The target was an HD domain-containing protein from an unclassified Nitrosopumilus.

Target sequence: MVDLFDDKDIVLRLVQKATDTMGGMPGKKALQKSIYFFTRSHGRFYYKWADYGPFSGEVQHIVADFMYMDKIRINDIHTQKPEAVIKNMKYNKGNFPDFRDFPPKFDKTLDSIILFIKDKKPRELELLASVHYLADMQMRFEGRYDAEFVYKRLTALKPDAGFTKKDVTDSFKVLKDNNFPVQDENSI

Starting binder: MKKYTNEELIKELEDRKIDSVELEFMIGAVKKLDKVSPKLQKLVLDRLEENDRNSKYDSEYEYYD

In silico complex, binder last:
Amino acid sequence: MVDLFDDKDIVLRLVQKATDTMGGMPGKKALQKSIYFFTRSHGRFYYKWADYGPFSGEVQHIVADFMYMDKIRINDIHTQKPEAVIKNMKYNKGNFPDFRDFPPKFDKTLDSIILFIKDKKPRELELLASVHYLADMQMRFEGRYDAEFVYKRLTALKPDAGFTKKDVTDSFKVLKDNNFPVQDENSI
Amino acid sequence: MKKYTNEELIKELEDRKIDSVELEFMIGAVKKLDKVSPKLQKLVLDRLEENDRNSKYDSEYEYYD
């Protein structure tokens, strides 16, 4: 860990990696959920429950600042459906900080996150982050978690989202298989 | 099975932001206490009121797919 980087650079570095390996980050929701999983290993940003699952106002403001500085650009990708526009967030090569001092442990986690998210739609990431958040809360306060409880809480919090119990149980498997398990030694 | 003390819960409420969902879990833990200190009760109630006030200013309407 070096004091020569700003925590804002975590967000920019992730967008750079997504640009280089995936053609871009598929929208602000995907970015938010990617950084949520980063915080499970390293902290650095406060995440709270919001309308689409875990959300960080800090990250939202960082993205807005980088867009104002023209370091990140969001473009529409038009599909064959005229009303279906996919957002694509890219790192702008012309206005770049030097990442030479970026912590290798952060880079390693961001690379793992890129591999995790590259084959997933933003709605799938919303579900995975939501399940992880609720399971983590149950573990922290009850010392265990289970799919039945998480499904009940998720549907109570988001009754119109249409997630099923199978969606939740499949999410636990996906999270375990990709090394984002709920930690069992968290304090409050 | 986690069991928290009044002092541990007070510390969490004093030291950090706690969203409405986490607060619901924390209230569950408070209900398991044999005796709830007046300070803890006040902190929980103050945070509930604060979260209610902030809900209309904590919009995500720009955050969507």
């Amino acid at each position: 860990m070096v004091d020569l980087f700003d925590d804002k650079d975590i967000v920019l570095r992730l967008v750079q990696k997504a640009t280089d390996t995936m053609g871009g980050m598929p929208g602000k929701k995907a970015l938010q959920k990617s950084i949520y999983f980063f915080t499970r290993s390293h902290g650095r940003f406060y995440y709270k429950w919001a309308d689409y699952g875990p959300f960080s106002g800090e990250v939202q403001h960082i993205v807005a600042d980088f867009m104002y500085m023209d370091k990140i650009r969001i473009n529409d990708i038009h599909t064959q459906k005229p009303e279906a526009v996919i957002k694509n967030m890219k790192y702008n090569k012309g206005n770049f900080p030097d990442f030479r001092d970026f912590p290798p442990k952060f880079d390693k986690t961001l690379d793992s996150i890129i591999l995790f998210i590259k084959d997933k739609k933003p709605r799938e990431l919303e579900l995975l982050a939501s399940v992880h958040y609720l399971a983590d809360m149950q573990m922290r306060f009850e010392g265990r978690y289970d799919a039945e409880f998480v499904y009940k809480r998720l549907t109570a919090l988001k009754p119109d989202a249409g997630f099923t119990k199978k969606d939740v149980t499949d999410s636990f498997k996906v999270l375990k298989d990709n090394n984002f398990p709920v930690q069992d030694e968290n304090s409050i | 099975m986690k069991k928290y003390t009044n002092e541990e819960l007070i510390k969490e409420l004093e030291d950090r932001k706690i969203d409405s969902v986490e607060l619901e879990f924390m209230i569950g833990a408070v209900k398991k206490l044999d005796k709830v200190s007046p300070k803890l009760q006040k902190l929980v109630l103050d945070r509930l009121e604060e979260n209610d006030r902030n809900s209309k200013y904590d919009s995500e309407y720009e955050y969507y797919d």

All structures and binding effects described here were computed, and none was measured.

## Round 1: Two acidic residues

With p.Glu24Trp/p.Asp65Glu, predicted affinity was lower than for the starting design, which remained the baseline. Binder Glu24, in helix 2, had formed a salt bridge with target Arg153, while the terminal Asp65 only grazed target Pro26 and Lys29. The variant could not be placed reliably. Tryptophan cannot preserve the charge pair, making it the likelier cause, although neither substitution was tested alone.

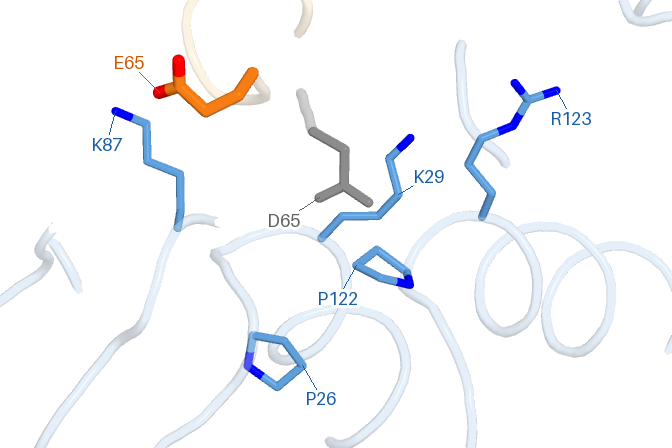
Binder p.Asp65Glu with target Pro26, Lys29, Lys87, Pro122 and Arg123, showing the old side chain in gray, the new one in orange and target residues in blue. Throughout, dashed lines are the polar contacts of just the one model drawn; the text follows the consensus of the predictions, so the two can differ.

## Round 2: The helix 2 aromatic

The modelled interface deteriorated sharply with p.Phe25Tyr, which was discarded. Binder Phe25 had nestled among target Met137, Gln138, Phe141 and Phe149, a largely nonpolar helical surface. No dependable pose emerged for tyrosine. Its added hydroxyl may have lacked room or a hydrogen-bond partner there.

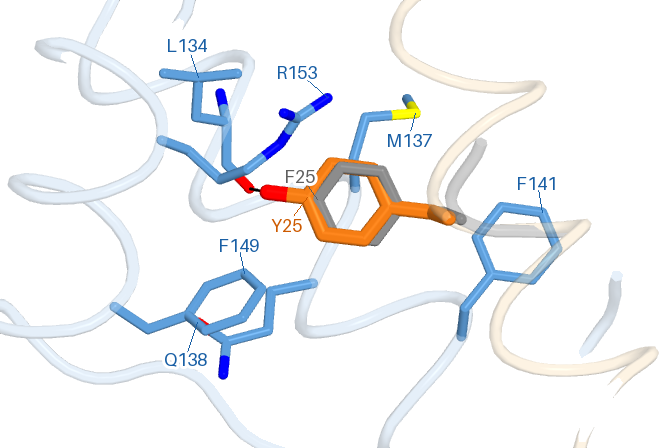
Binder p.Phe25Tyr with target Leu134, Met137, Gln138, Phe141, Phe149 and Arg153.

## Round 3: A charge in helix 1

Predicted affinity was essentially unchanged by p.Leu9Lys, and the baseline stood. Neither side chain made lasting contact with the target. The pose shifted, however: binder Tyr4 left target Arg140 and Phe141, while binder Val21 gained target Leu134 and Met137. These changes may have offset each other.

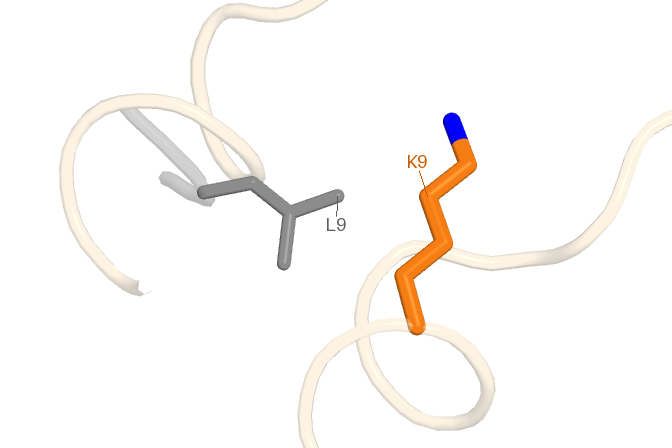
Binder p.Leu9Lys, with the old binder laid onto the new pose and no target residue near enough to draw.

## Round 4: Nonpolar loop substitutions

The pair p.Asp19Ile/p.Tyr63Phe lowered predicted affinity and was dropped. Binder Asp19, just before helix 2, had hydrogen-bonded to target Tyr133 and the Trp49 backbone, and through its own backbone to target Tyr46. Binder Tyr63 had rested on target Lys28. The variant's placement was uncertain, but an isoleucine side chain cannot hydrogen-bond, so a lost polar anchor was a plausible explanation.

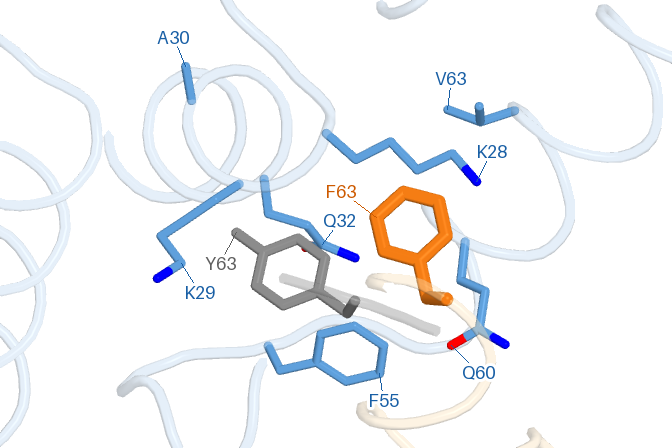
Binder p.Tyr63Phe with target Lys28, Lys29, Ala30, Gln32, Phe55, Gln60 and Val63.

## Round 5: The C-terminal tail

With p.Tyr63Phe/p.Asp65Asn, the modelled interface improved, giving a new baseline. Where binder Tyr63 had touched only target Lys28, Phe63 also reached Gln32, Phe55, Gln60 and Val63, and its backbone hydrogen-bonded to Lys28. Binder Asn65 made no persistent contact, while binder Ser59 and Glu60 gained hydrogen bonds to target Gln60 and the Tyr52 backbone, respectively.

A less polar ring and one less negative charge may have helped the tail settle, but the credit could not be divided. The result also strengthened the suspicion that p.Asp19Ile had caused the loss in round 4.

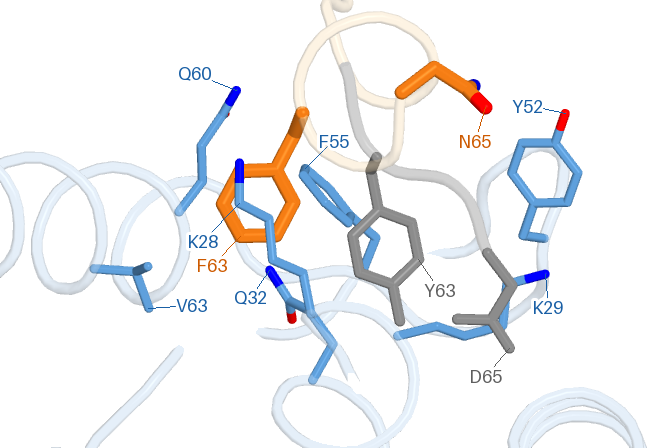
Binder p.Tyr63Phe/p.Asp65Asn with target Lys28, Lys29, Gln32, Tyr52, Phe55, Gln60 and Val63.

## Round 6: A charge reversal and a hydroxyl

Predicted affinity was much lower with p.Asp58Arg/p.Tyr64Phe, so the baseline was retained. Binder Asp58, in helix 3, had formed a salt bridge with target Lys48, and binder Tyr64 had lain against target Lys28, Lys29, Gln32, Tyr52 and Phe55. The variant yielded no trustworthy pose. Arginine could have repelled Lys48, and phenylalanine lacked a hydroxyl suited to partly polar surroundings; either might have mattered.

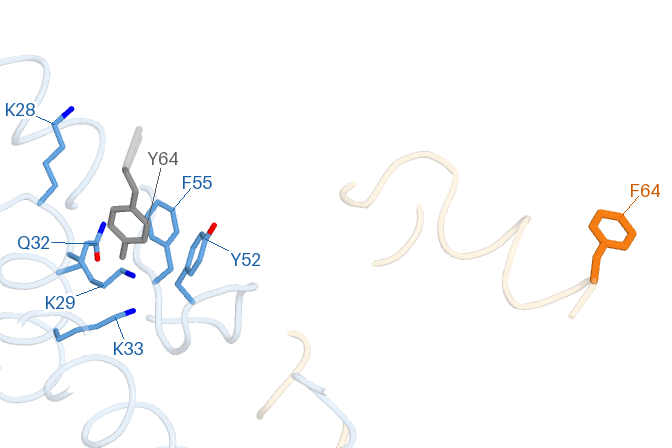
Binder p.Tyr64Phe, laid onto the earlier design's pose, with target Lys28, Lys29, Gln32, Lys33, Tyr52 and Phe55.

## Round 7: An aromatic in the tail

On its own, p.Glu62Tyr made the modelled interface deteriorate, and it was not kept. Binder Glu62 had no stable target partner, and the tyrosine variant could not be positioned with confidence. The contacts did not explain the loss.

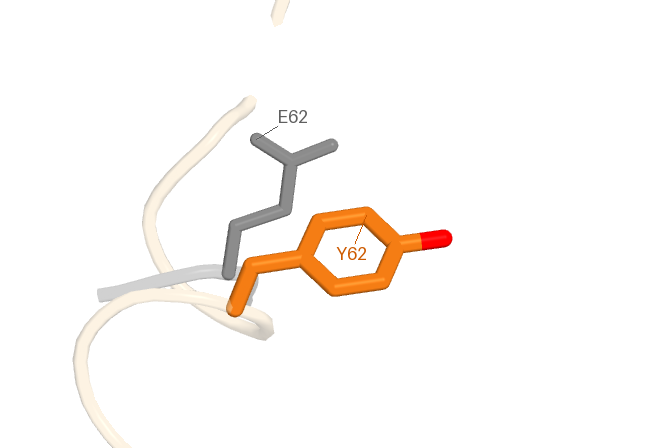
Binder p.Glu62Tyr, with no target residue within drawing range.

## Round 8: Methionine in helix 3

The single substitution p.Asn51Met gave higher predicted affinity and joined the baseline. Binder Asn51 had not engaged the target consistently, whereas methionine packed against Tyr46 in a target loop. A long, flexible, nonpolar side chain suits an aromatic face, which probably contributed.

The pose also moved. Binder Ala29 met target Phe141, binder Leu43 met target Arg140, and binder Lys32 formed a salt bridge with target Glu142. Binder Tyr4 lost its hold on Arg140 and Phe141.

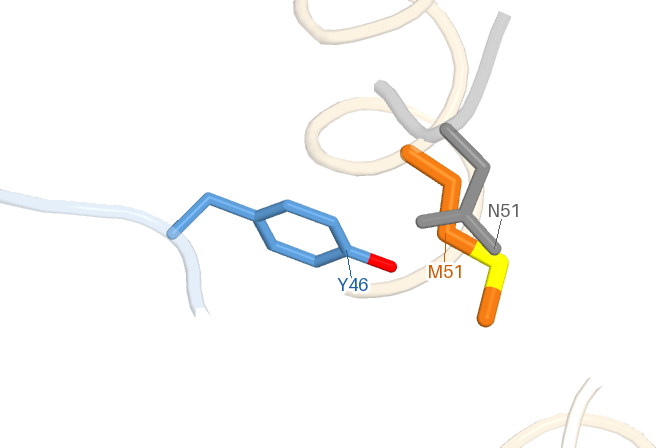
Binder p.Asn51Met with target Tyr46, the old binder laid onto the new pose.

## Round 9: Arginine and serine

The modelled interface was about as good with p.Arg47Glu/p.Ser59Thr as without, and neither substitution was adopted. Binder Arg47 had sat near the like-charged target Arg140; glutamate made a salt bridge there and hydrogen-bonded to target Tyr46. However, binder Thr59 lost the backbone hydrogen bond from Ser59 to target Gln60, and binder Leu43 and Met51 left target Arg140 and Tyr46, respectively. The better charge pairing was apparently offset by these losses.

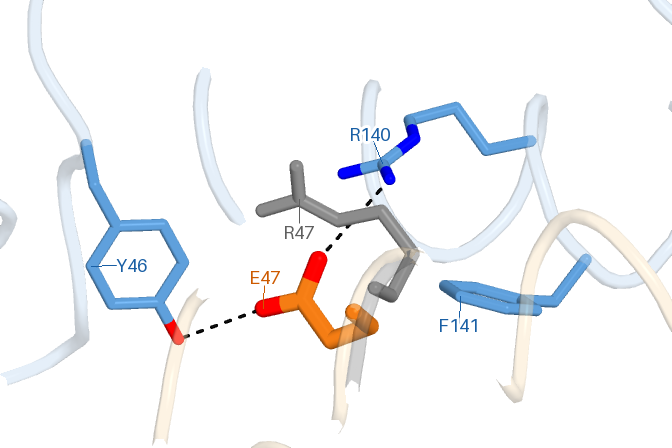
Binder p.Arg47Glu with target Tyr46, Arg140 and Phe141.

## Round 10: Three scattered positions

Combining p.Ile18Thr/p.Asp52Glu/p.Glu62Tyr left predicted affinity far lower, and the baseline held. Binder positions 18 and 52 had no regular target contact before or after, and the new Tyr62 merely brushed target Gln60. Nearby, binder Asp58 lost target Phe55 and Gly57. Round 7 made Tyr62 the leading suspect, without establishing how much of this larger loss it caused.

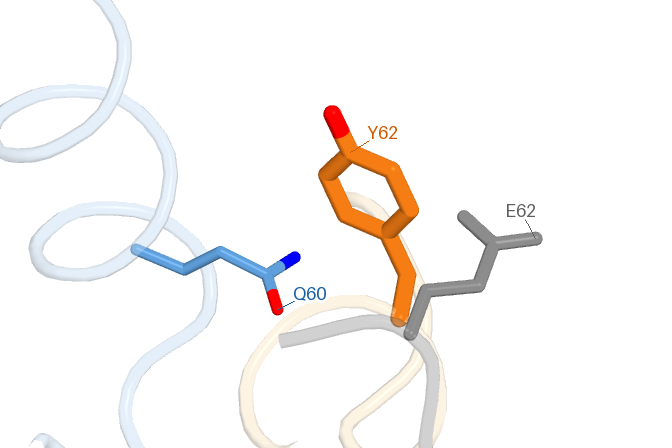
Binder p.Glu62Tyr with target Gln60.

## Round 11: Leucine and a shorter acid

A large deterioration of the modelled interface followed p.Asn54Leu/p.Glu60Asp, which was set aside. Binder Leu54 lay against target Tyr46, as Asn54 had. The clearer change was at binder Glu60, which had contacted target Ala50, Asp51, Tyr52 and Phe55 and hydrogen-bonded to the backbone of Asp51 and Tyr52. Aspartate kept none of this and only skimmed target Gln60. It was probably too short to reach that loop, though its effect was not isolated.

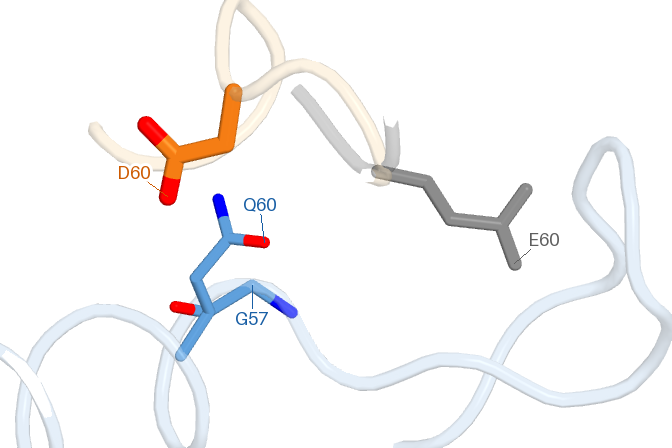
Binder p.Glu60Asp with target Gly57 and Gln60, the old binder laid onto the new pose.

## Round 12: Helix 3 and two loops

Predicted affinity was higher with p.Ile18Thr/p.Val44Ile/p.Ser59Gly, and all three were carried forward. Binder Ile44 reached target Phe141, which the smaller valine had not, and binder Glu22 gained the same ring. Binder Thr18 stayed clear of the target, while Gly59 gave up the backbone hydrogen bond to target Gln60.

Fuller packing around Phe141 was a plausible source of the gain, as was a more flexible tail. The Asp58 contacts lost in round 10 disappeared here too, so they were apparently dispensable.

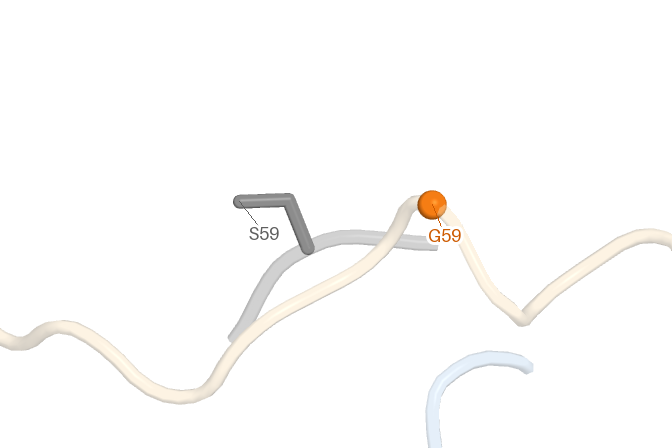
Binder p.Ser59Gly, with the old binder laid onto the new pose and no target residue close enough to show.

## Round 13: Two smaller side chains

With p.Phe25Leu/p.Met51Asn, the modelled interface deteriorated greatly and the baseline stayed. Binder Leu25 kept target Met137, Phe141 and Phe149 and added Glu142, but lost Leu134, Gln138 and Arg153. Binder Asn51 hardly reached target Tyr46, and binder Ile44 left target Phe141.

Both substitutions probably weakened packing. Together with round 2, this suggested that position 25 needed a full aromatic ring without a polar tip.

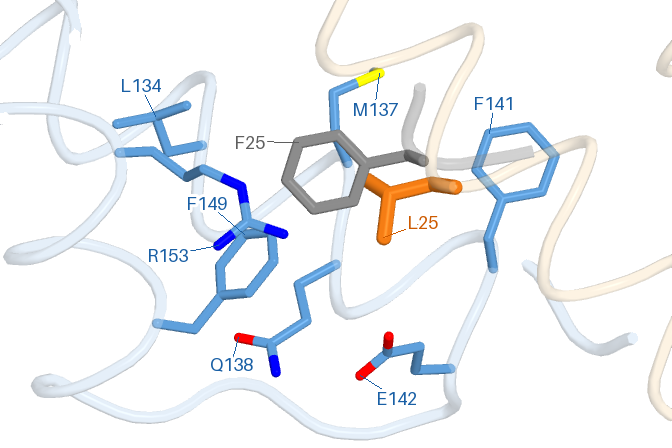
Binder p.Phe25Leu with target Leu134, Met137, Gln138, Phe141, Glu142, Phe149 and Arg153.

## Round 14: Histidine and serine

The variant p.Met51His/p.Gly59Ser had much lower predicted affinity and was not retained. Binder Ser59 restored the backbone hydrogen bond to target Gln60, but binder His51 made only glancing contact with target Tyr46. Binder Glu22 and Ile44 both lost target Phe141.

Histidine, like asparagine, is more polar and less flexible than methionine, and may have seated helix 3 less well. A contribution from serine could not be excluded.

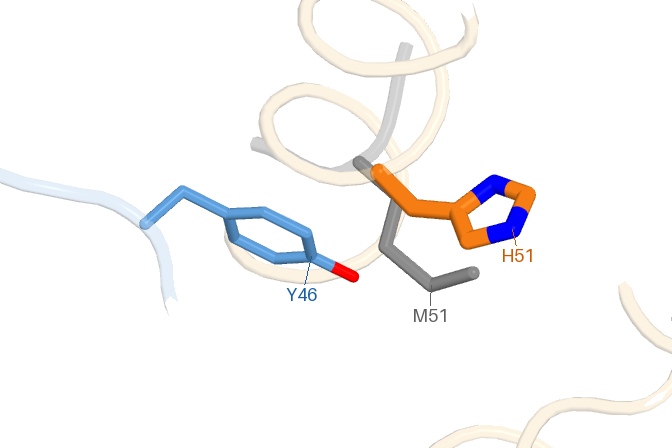
Binder p.Met51His with target Tyr46.

## Round 15: One change in each helix

The modelled interface improved with p.Glu12Ile/p.Gly28Ala/p.Asp46Ser, which became the baseline. None of these binder positions had a sustained target contact before or after. Binder Leu40 gained target Phe141, but it had also done so in rounds 13 and 14, so the contacts did not account for the result. Alanine favors a helix more than glycine does and might have steadied helix 2.

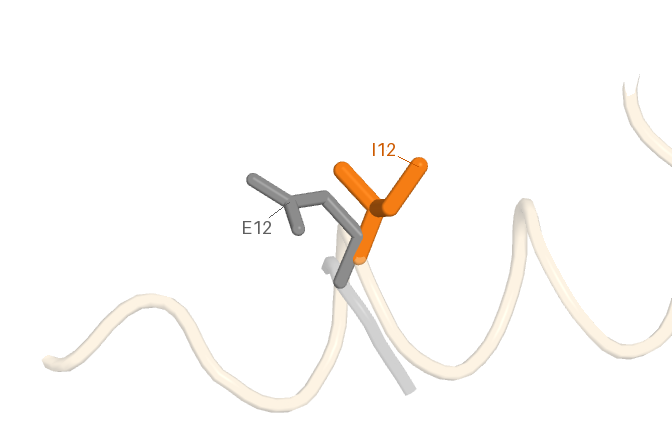
Binder p.Glu12Ile, with no target residue near enough to appear.

## Round 16: Exchanges involving tyrosine

Predicted affinity was lower with p.Leu43Tyr/p.Tyr57Thr, leaving the baseline in place. Binder Leu43 had packed against target Arg140 and Phe141; tyrosine kept Phe141, hydrogen-bonded to Arg140 and reached Ile188. Its binder neighbors Ile44 and Arg47, however, lost Phe141 and Arg140, respectively.

Binder Tyr57 had covered target Gly57, Glu58 and His61, whereas threonine only grazed target Lys48. Crowding at position 43 or the missing ring at 57 could have outweighed the new hydrogen bond.

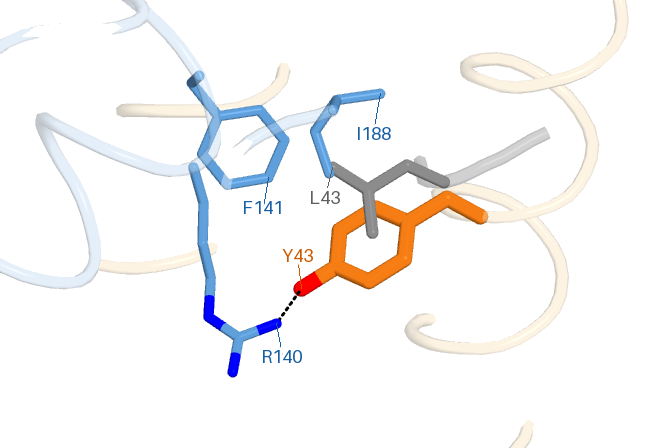
Binder p.Leu43Tyr with target Arg140, Phe141 and Ile188.

## What the predictions favor

The best design came from round 15, with a confidently modelled interface and far higher predicted affinity than the start. It carried p.Glu12Ile/p.Ile18Thr/p.Gly28Ala/p.Val44Ile/p.Asp46Ser/p.Asn51Met/p.Ser59Gly/p.Tyr63Phe/p.Asp65Asn.

Final binder: MKKYTNEELIKILEDRKTDSVELEFMIAAVKKLDKVSPKLQKLILSRLEEMDRNSKYDGEYEFYN

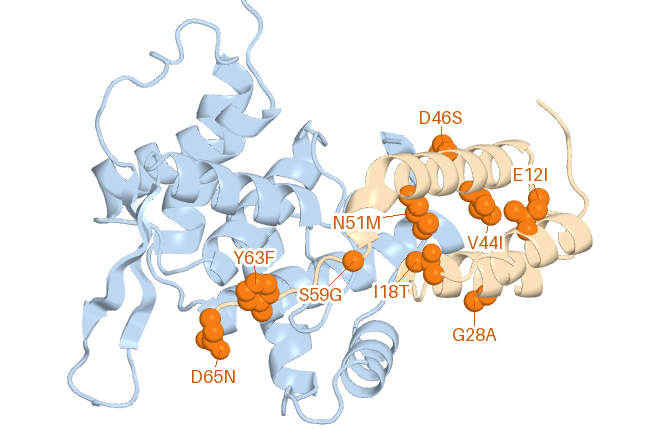
The whole final complex, with the target in pale blue, the binder in pale orange and side chains differing from the start as orange spheres.

The predictions favored a nonpolar cluster around target Phe141. Binder Phe25 filled the surface extending to target Leu134, Met137 and Phe149, while binder Met26, Ala29, Leu40, Leu43 and Ile44 gathered around Phe141 itself. At the rim, binder Glu22, Glu24 and Lys32 paired with target Arg140, Arg153 and Glu142, respectively. Target Tyr46 was best served by methionine at binder position 51, flanked by Glu50 and Asn54.

Toward the C-terminus, the models favored aromatics and long acidic side chains. Binder Tyr57 and Glu60 met target His61, and binder Tyr64 lay on target Lys28, Lys29 and Tyr52. Binder Glu62, initially unengaged, ended in a salt bridge with target Lys33 and a hydrogen bond to the Tyr52 backbone. Binder Phe63 and Asp19 were no longer among the final contacts, so their earlier roles depended on the pose.

The clearest substitutions to avoid, each tested alone, were tyrosine at binder positions 25 and 62. Combined substitutions also argued, less directly, against shrinking Phe25, Tyr57 or Glu60, making position 51 polar, or removing the acids at 19, 24 and 58. Overall, the predictions favored preserving the packing on target Phe141 and Tyr46 over trading it for an extra salt bridge or hydrogen bond.